# Editing an antibody Fv against a C2 domain-containing protein

The target, a C2 domain-containing protein from Adineta steineri: MPTGTLEVIIAEGRRLKDKDTVGQSDPYVEIYLHHKYKQRTTTIQNTNDPVWNERFTFNLHPKDDTIHFDVYDSDVGGKDAIGNGKVKLKHVFDDGKFDDWVKLPAHLGLSNHGDIHVIMTFTPS

The starting Fv, numbered sequentially along its heavy (H:) and light (L:) chains: VH: QVQLQESGPGLVKPSETLSLTCTVSGFSISGLGLHWVRQAPGKGLEWLGVIWGSGSTSYNTPFTSRLTISVDTSKNQFSLKLSSVTAADTAVYYCARMINMPFAHWGQGTLVTVSS VL: EIVLTQSPDFQSVTPKEKVTITCRASQSVGRLLHWYQQKPDQSPKLLIKHASTLESGIPSRFSGSGSGTDFTLTINSLEAEDAATYYCQQSMIEPYTFGQGTKLEIK

This is the structural model for those sequences.
């Protein structure tokens, strides 16, 4: 796998809730290559269609092959999973850019919990 | 097993719209950047533009007012429309895919002639 | 836009000779400079990626070098099948651009 810098923009989400859940979420996204070193968006209160447009930078190492996006609904005393998505970095390396909606299967369920618009740019070192 | 194949009319009248389709086999086009490149007879290569899975596009500057690239993931196809064509748009049109940044996969190309 | 200028535009060469083609970028493209071969009525074929990495299946007589703005494609012992047009291409900044091409013919 090539090395370099990965810029990640978490642009927006849509339909971010379990279809069996009533009301609006307070969503945020955790972004990581490895679970020990996560970055996160701000929380957008009271919406299932948040707009973040927040940028994050990661240094890529040869073993990195997948980037993860875990979406949570923030609440008092904890966090509830909305869903998780992932993108193989090969797709970003091929074009130097990725610009798509990432599907969010339920964290432990089978329901689709919406998607997030992710833009990534790879700069080789 | 990856194949890209252009299709469409080989002859287009001036002022009309050139319309081409690239059919992809061997992989899903979902999430990919899908590119068009052309080459006028006896001339060099010219990048036209790209579409990404979000529907976002980037077009080479001379084409921004005339070019539309679209994608149909259910058919594993993407398309090019170039409006208001002239003889200067006569070219072989290629669809292409980048792998590790260069265009590693090309279709066979299709000649489009703009003639009255 | 990044302009890529190749030299020479045309060269008539004898088999077994060494051929050198240059590509100069109007601004730095790092190592994101690639070389293609195109024979008549064929699609371009990737030869060299990232300035110097040989694509799988390409003969070792082809090599590439350079970074930044100045790049070279070398054919170390020309064979008759190498008669073709060669293009450099940058993928650093949209719009992606190609050099004007270098046509090689066999004497």
């Amino acid at each position: 796998m090539p090395t370099g810098t990965l810029e990640v923009i978490i642009a927006e989400g849509r339909r971010l809730k379990d279809k069996d859940t009533v009301g609006q979420s307070d969503p945020y996204v955790e972004i990581y290559l490895h679970h020990k070193y996560k970055q996160r968006t701000t929380t957008i209160q009271n919406t299932n269609d948040p707009v973040w447009n927040e940028r994050f930078t990661f240094n890529l190492h040869p073993k990195d092959d997948t980037i993860h996006f875990d979406v949570y609904d923030s609440d008092v005393g904890g966090k509830d999973a909305i869903g998780n998505g992932k993108v193989k970095l090969k797709h970003v390396f091929d074009d130097g850019k990725f610009d798509d909606w990432v599907k969010l299967p339920a964290h432990l369920g089978l329901s689709n919990h919406g998607d997030i618009h992710v833009i990534m740019t790879f700069t080789p070192s | 097993q990856v194949q890209l194949q252009e299709s469409g009319p080989g002859l287009v009248k001036p002022s009309e719209t050139l319309s081409l389709t690239c059919t992809v086999s061997g992989f899903s086009i979902s999430g990919l950047g899908l590119h068009w490149v052309r080459q006028a007879p006896g001339k060099g290569l010219e990048w036209l533009g790209v579409i990404w899975g979000s529907g976002s596009t980037s077009y080479n500057t001379p084409f921004t007012s005339r070019l539309t690239i679209s994608v149909d993931t259910s058919k594993n196809q993407f398309s090019l429309k170039l409006s208001s064509v002239t003889a200067a748009d006569t070219a072989v049109y290629y669809c292409a895919r980048m792998i590790n940044m260069p265009f590693a996969h090309w279709g066979q190309g299709t000649l489009v002639t703009v003639s009255s | 836009e990044i302009v890529l200028t190749q030299s020479p535009d045309f060269q008539s060469v004898t088999p077994k000779e060494k051929v050198t083609i240059t590509c100069r970028a109007s601004q730095s493209v790092g190592r994101l400079l690639h070389w293609y071969q195109q024979k008549p009525d064929q699609s371009p074929k990737l030869l060299i990626k990232h300035a110097s990495t040989l694509e799988s299946g390409i003969p070792s007589r082809f090599s590439g070098s350079g970074s930044g703005t100045d790049f070279t494609l070398t054919i170390n012992s020309l064979e008759a099948e190498d008669a073709a047009t060669y293009y450099c291409q940058q993928s650093m900044i949209e719009p992606y651009t190609f050099g004007q091409g270098t046509k090689l013919e066999i004497k």

All structures and outcomes here were predicted by a model, and none was tested in the laboratory.

## The heavy-chain loops and target D94 to D99

Step 1, H:W52->Y + H:P102->A, was predicted to bind better than the start and became the reference, the design on which further edits were made. Tyrosine lay against target K97 and D99, as tryptophan had, so a smaller ring apparently sufficed. Neither residue at H:102 touched the target steadily, and the contacts left the gain unexplained.

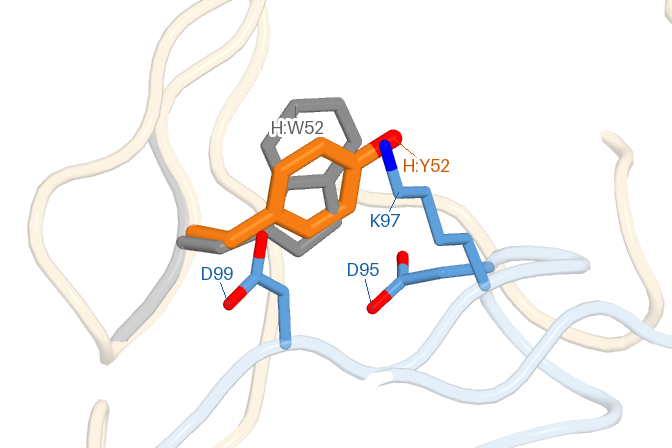
H:W52->Y beside target D95, K97 and D99, with the old side chain gray, the new one orange and the target residues blue. These views use one predicted model apiece and draw its polar contacts as dashes; the text goes by what most predictions agree on, which may be fewer bonds.

Step 2, H:G53->N + H:N100->I, left predicted binding about the same, and the reference stayed. Isoleucine kept the backbone hydrogen bond to target D94 and added packing against P2 and F122. However, the pose shifted: H:N53 met target H91, and H:53 and H:54 lost their backbone pairing with target D99. Gains and losses may have cancelled.

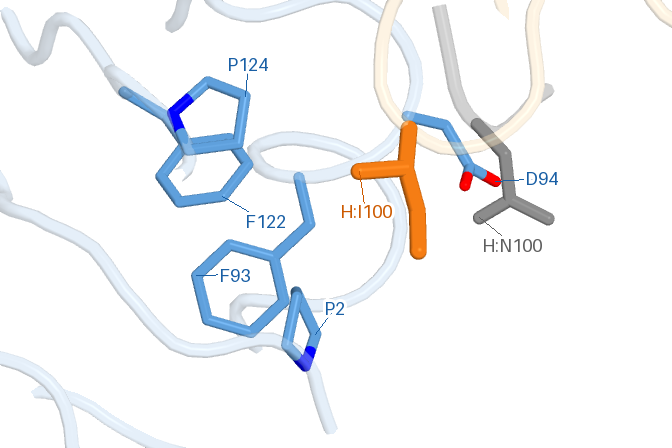
H:N100->I with target P2, D94 and F122.

In step 3, H:G33->E was predicted to bind far worse. The glycine backbone had hydrogen-bonded to target D95, whereas the variant could not be placed reliably. Glutamate probably brought both bulk and like charge too close to that aspartate.

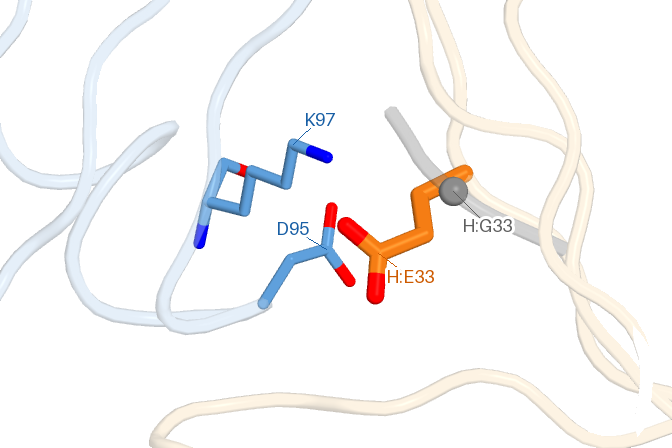
H:G33->E laid onto the reference pose, near target D95 and K97.

Step 4 combined H:G53->L + H:M101->H, and predicted binding was much worse. H:G53 had paired backbone to backbone with target D99, while H:M101 had done so with target D94 and rested on G96. No dependable pose emerged, and either edit could have disturbed these close approaches.

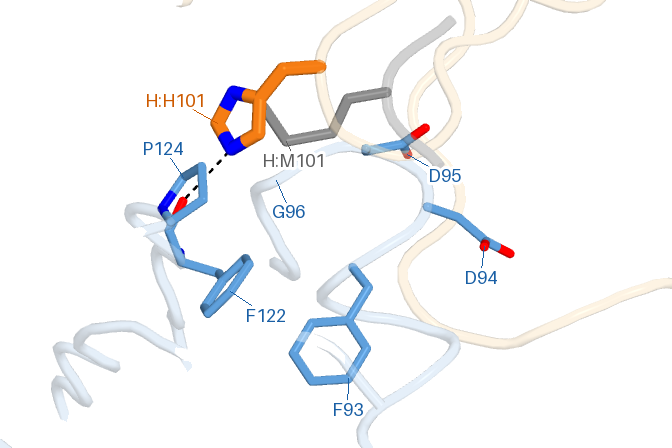
H:M101->H with target D94, G96 and P124.

Step 5, H:M98->N + H:M101->T, was also predicted to bind far worse. The methionines had packed against target D95 and G96, respectively. Shorter, polar side chains may have covered that surface poorly, although the variant's placement was too uncertain to tell.

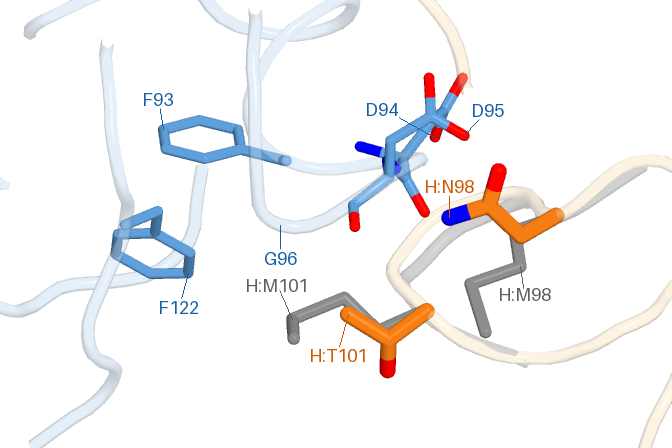
H:M98->N + H:M101->T on the reference pose, near target D94, D95 and G96.

With H:M98->L + H:I99->P, step 6 gave much worse predicted binding. H:M98 had leaned on target D95 and H:I99 on target D94, but their replacements only grazed this helical patch. A hydrogen bond to target D100 appeared at H:S30 and another vanished at H:S54. Looser packing, or proline's restricted backbone, may have been responsible.

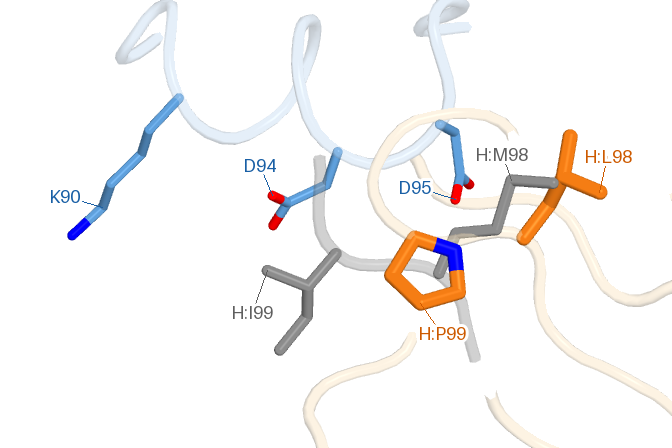
H:M98->L + H:I99->P with target K90, D94 and D95.

Step 7, H:N100->H, was predicted to bind about as well as the reference and was not kept. Histidine retained the backbone hydrogen bond to target D94 and also paired with that residue's main chain. Such bonds need no particular side chain, which may explain the tolerance.

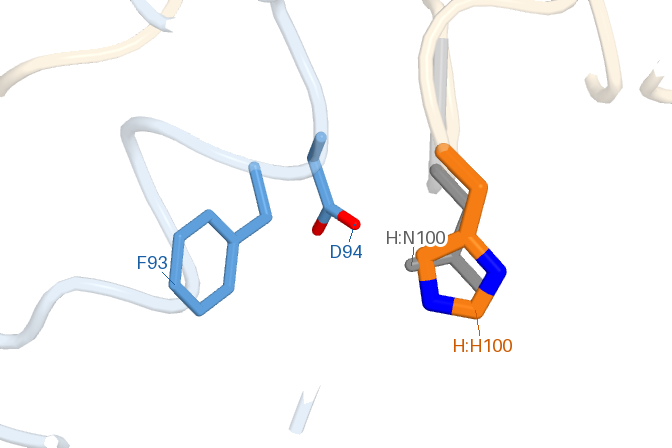
H:N100->H beside target F93 and D94.

## CDR-H1, CDR-H2 and the target strand

Step 8 introduced H:Y52->T + H:S54->T, and the variant was predicted to bind far worse. The tyrosine had covered target K97 and D99, while the serine had hydrogen-bonded to D99 and D100 and packed against H117. The model found no convincing arrangement afterward. Losing the broad ring and adding a branch at H:54 were both plausible causes.

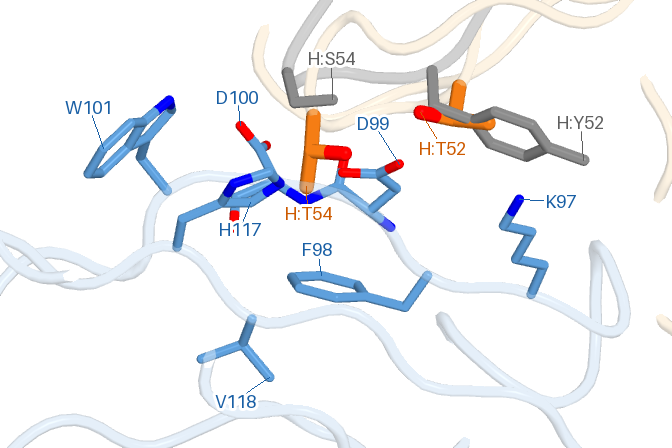
H:Y52->T + H:S54->T overlaid on the reference pose, with target K97, D99, D100 and H117.

H:G33->N, in step 9, made predicted binding much worse. The glycine's backbone bond to target D95 gave way to an uncertain pose. Because neutral asparagine fared like glutamate, charge alone seemed an insufficient explanation. The position more likely needed glycine's small size or backbone freedom.

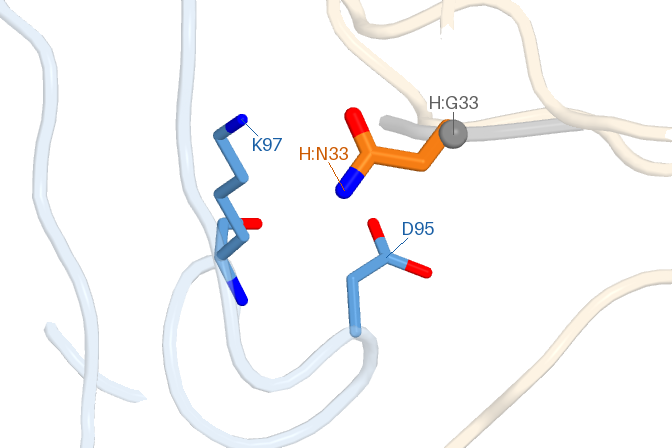
H:G33->N placed on the reference pose, beside target D95 and K97.

Step 10, H:G31->F + H:S54->T, was predicted to bind worse. Phenylalanine packed against target H91, F98 and D100 but lacked glycine's backbone bond to D100. Threonine still hydrogen-bonded to target D99, yet lost the main-chain pairing with it and the backbone bond to D100. The added packing apparently did not repay these losses.

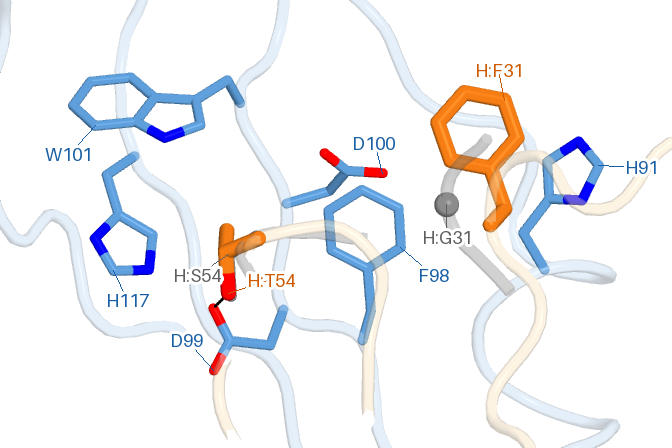
H:G31->F + H:S54->T with target H91, F98, D99 and D100.

## CDR-H3, CDR-H2 and the surface around target D94 and K97

For step 11, H:M98->Y + H:I99->Y, the prediction was far worse binding. The original side chains had fitted against target D95 and D94, and the variant had no trustworthy pose. Large, rigid rings may have crowded a site suited to aliphatic chains.

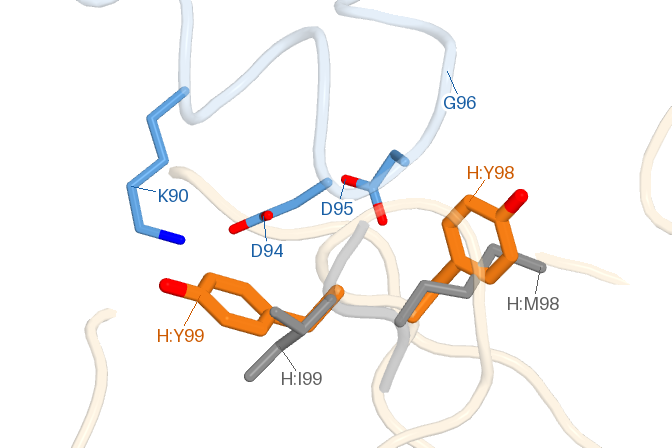
H:M98->Y + H:I99->Y on the reference pose, near target K90, D94 and D95.

Step 12, H:Y52->E + H:N100->K, was predicted to bind much worse. The tyrosine had contacted target K97 and D99, and the asparagine backbone had bonded to D94, but the new contacts could not be established. Glutamate may have been repelled by target D99, or lysine may have suited the nearby nonpolar residues poorly.

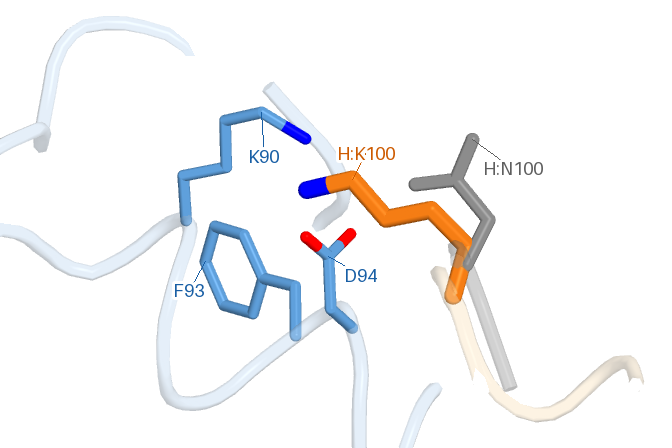
H:N100->K laid onto the reference pose, with target K90, F93 and D94.

Step 13, H:S58->D + H:N100->M, was predicted to bind better and became the reference. Serine had made no lasting contact, whereas aspartate formed a salt bridge with target K97. Methionine kept the backbone bond to target D94 and reached the nonpolar P2 and F93. Charge pairing, hydrophobic packing or both apparently outweighed the contacts lost between H:S54 and target D100, and between H:M98 and target D95.

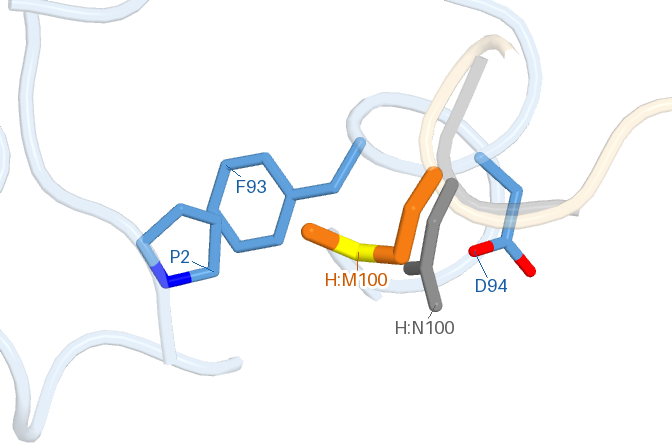
H:N100->M with target P2, F93 and D94.

## The target aspartates and their surroundings

Step 14 applied H:G53->N alone, and predicted binding was worse. Glycine's backbone pairing with target D99 disappeared, and asparagine merely brushed D99 and D100. H:H35, H:Y52 and H:M98 gained contacts with target D95, seemingly too little to compensate. This supported the inference that isoleucine had offset a cost in step 2.

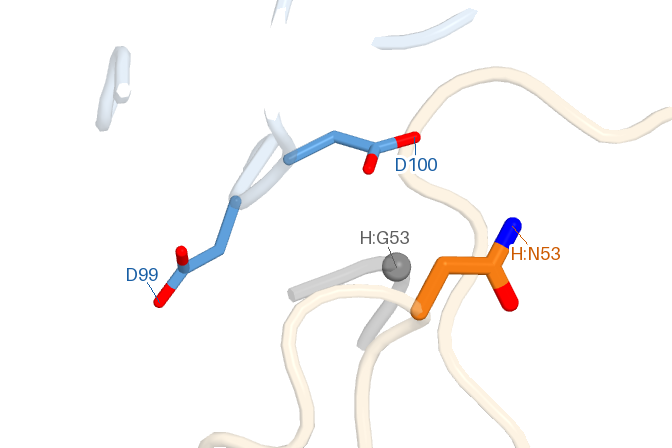
H:G53->N beside target D99 and D100.

In step 15, H:L32->R was predicted to bind better and was carried forward into the reference. Arginine preserved leucine's packing against target H91 and added salt bridges to D94 and D95, although H:R97 lost its own bridge to target D94. A long aliphatic stem with a positive tip appeared well matched to this acidic helical patch.

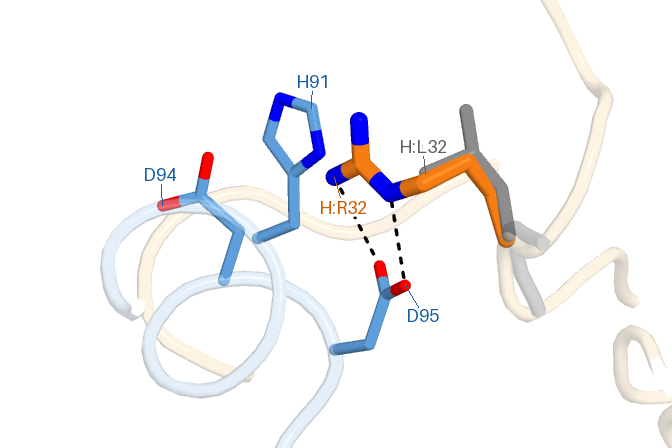
H:L32->R with target H91, D94 and D95.

Step 16, H:S54->D + L:L32->K, led to far worse predicted binding. The serine had hydrogen-bonded to target D99, and the light-chain leucine had rested on target P124. With no reliable pose, the cause remained open: aspartate may have repelled target D99, or lysine may have spoiled a nonpolar contact.

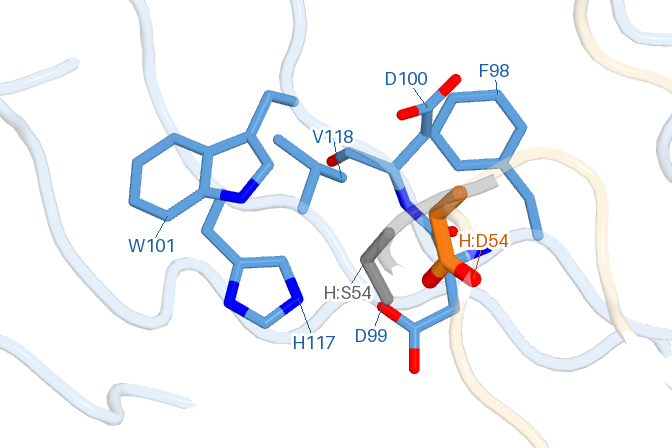
H:S54->D on the reference pose, near target D99, D100 and H117.

## The whole interface

The best design was the reference from step 15, carrying H:L32->R + H:W52->Y + H:S58->D + H:N100->M + H:P102->A. It was predicted to bind far better than the start, and its interface was modelled with confidence.

Its sequence: VH: QVQLQESGPGLVKPSETLSLTCTVSGFSISGRGLHWVRQAPGKGLEWLGVIYGSGSTDYNTPFTSRLTISVDTSKNQFSLKLSSVTAADTAVYYCARMIMMAFAHWGQGTLVTVSS VL: EIVLTQSPDFQSVTPKEKVTITCRASQSVGRLLHWYQQKPDQSPKLLIKHASTLESGIPSRFSGSGSGTDFTLTINSLEAEDAATYYCQQSMIEPYTFGQGTKLEIK

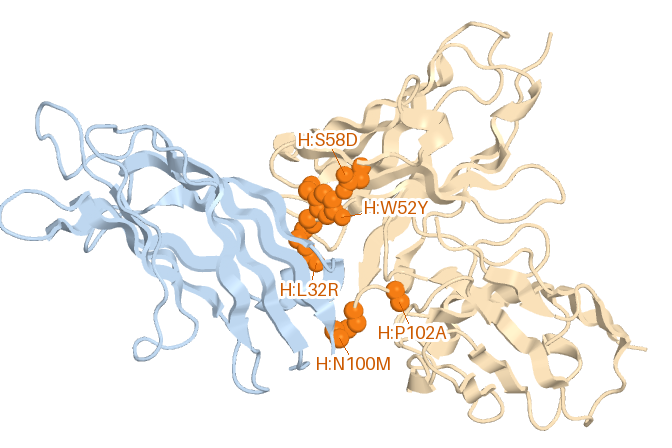
The final complex, with the target pale blue, the binder pale orange and side chains that differ from the start as orange spheres.

The predictions favored a binder whose backbone lay close against the target's aspartates. H:G33 bonded to target D95, H:G53 and H:S54 paired with target D99, and H:M100 and H:M101 bonded to target D94. Single edits supported glycine at H:33 and H:53, while the case for serine at H:54 came from combined edits.

Around these bonds, the predictions favored complementary side chains. The clearest was arginine at H:32, facing target D94 and D95. Paired edits suggested an aspartate at H:58 for target K97, an aromatic ring at H:52 over target K97 and D99, and a hydrophobic chain at H:100 toward target P2. They also argued for retaining the nonpolar H:M98, H:I99, H:M101 and L:L32, without isolating any of them.

The predictions disfavored enlarging H:G33 or H:G53, placing acidic side chains beside the target's aspartates, and trading the backbone pairing with target D99 for extra packing.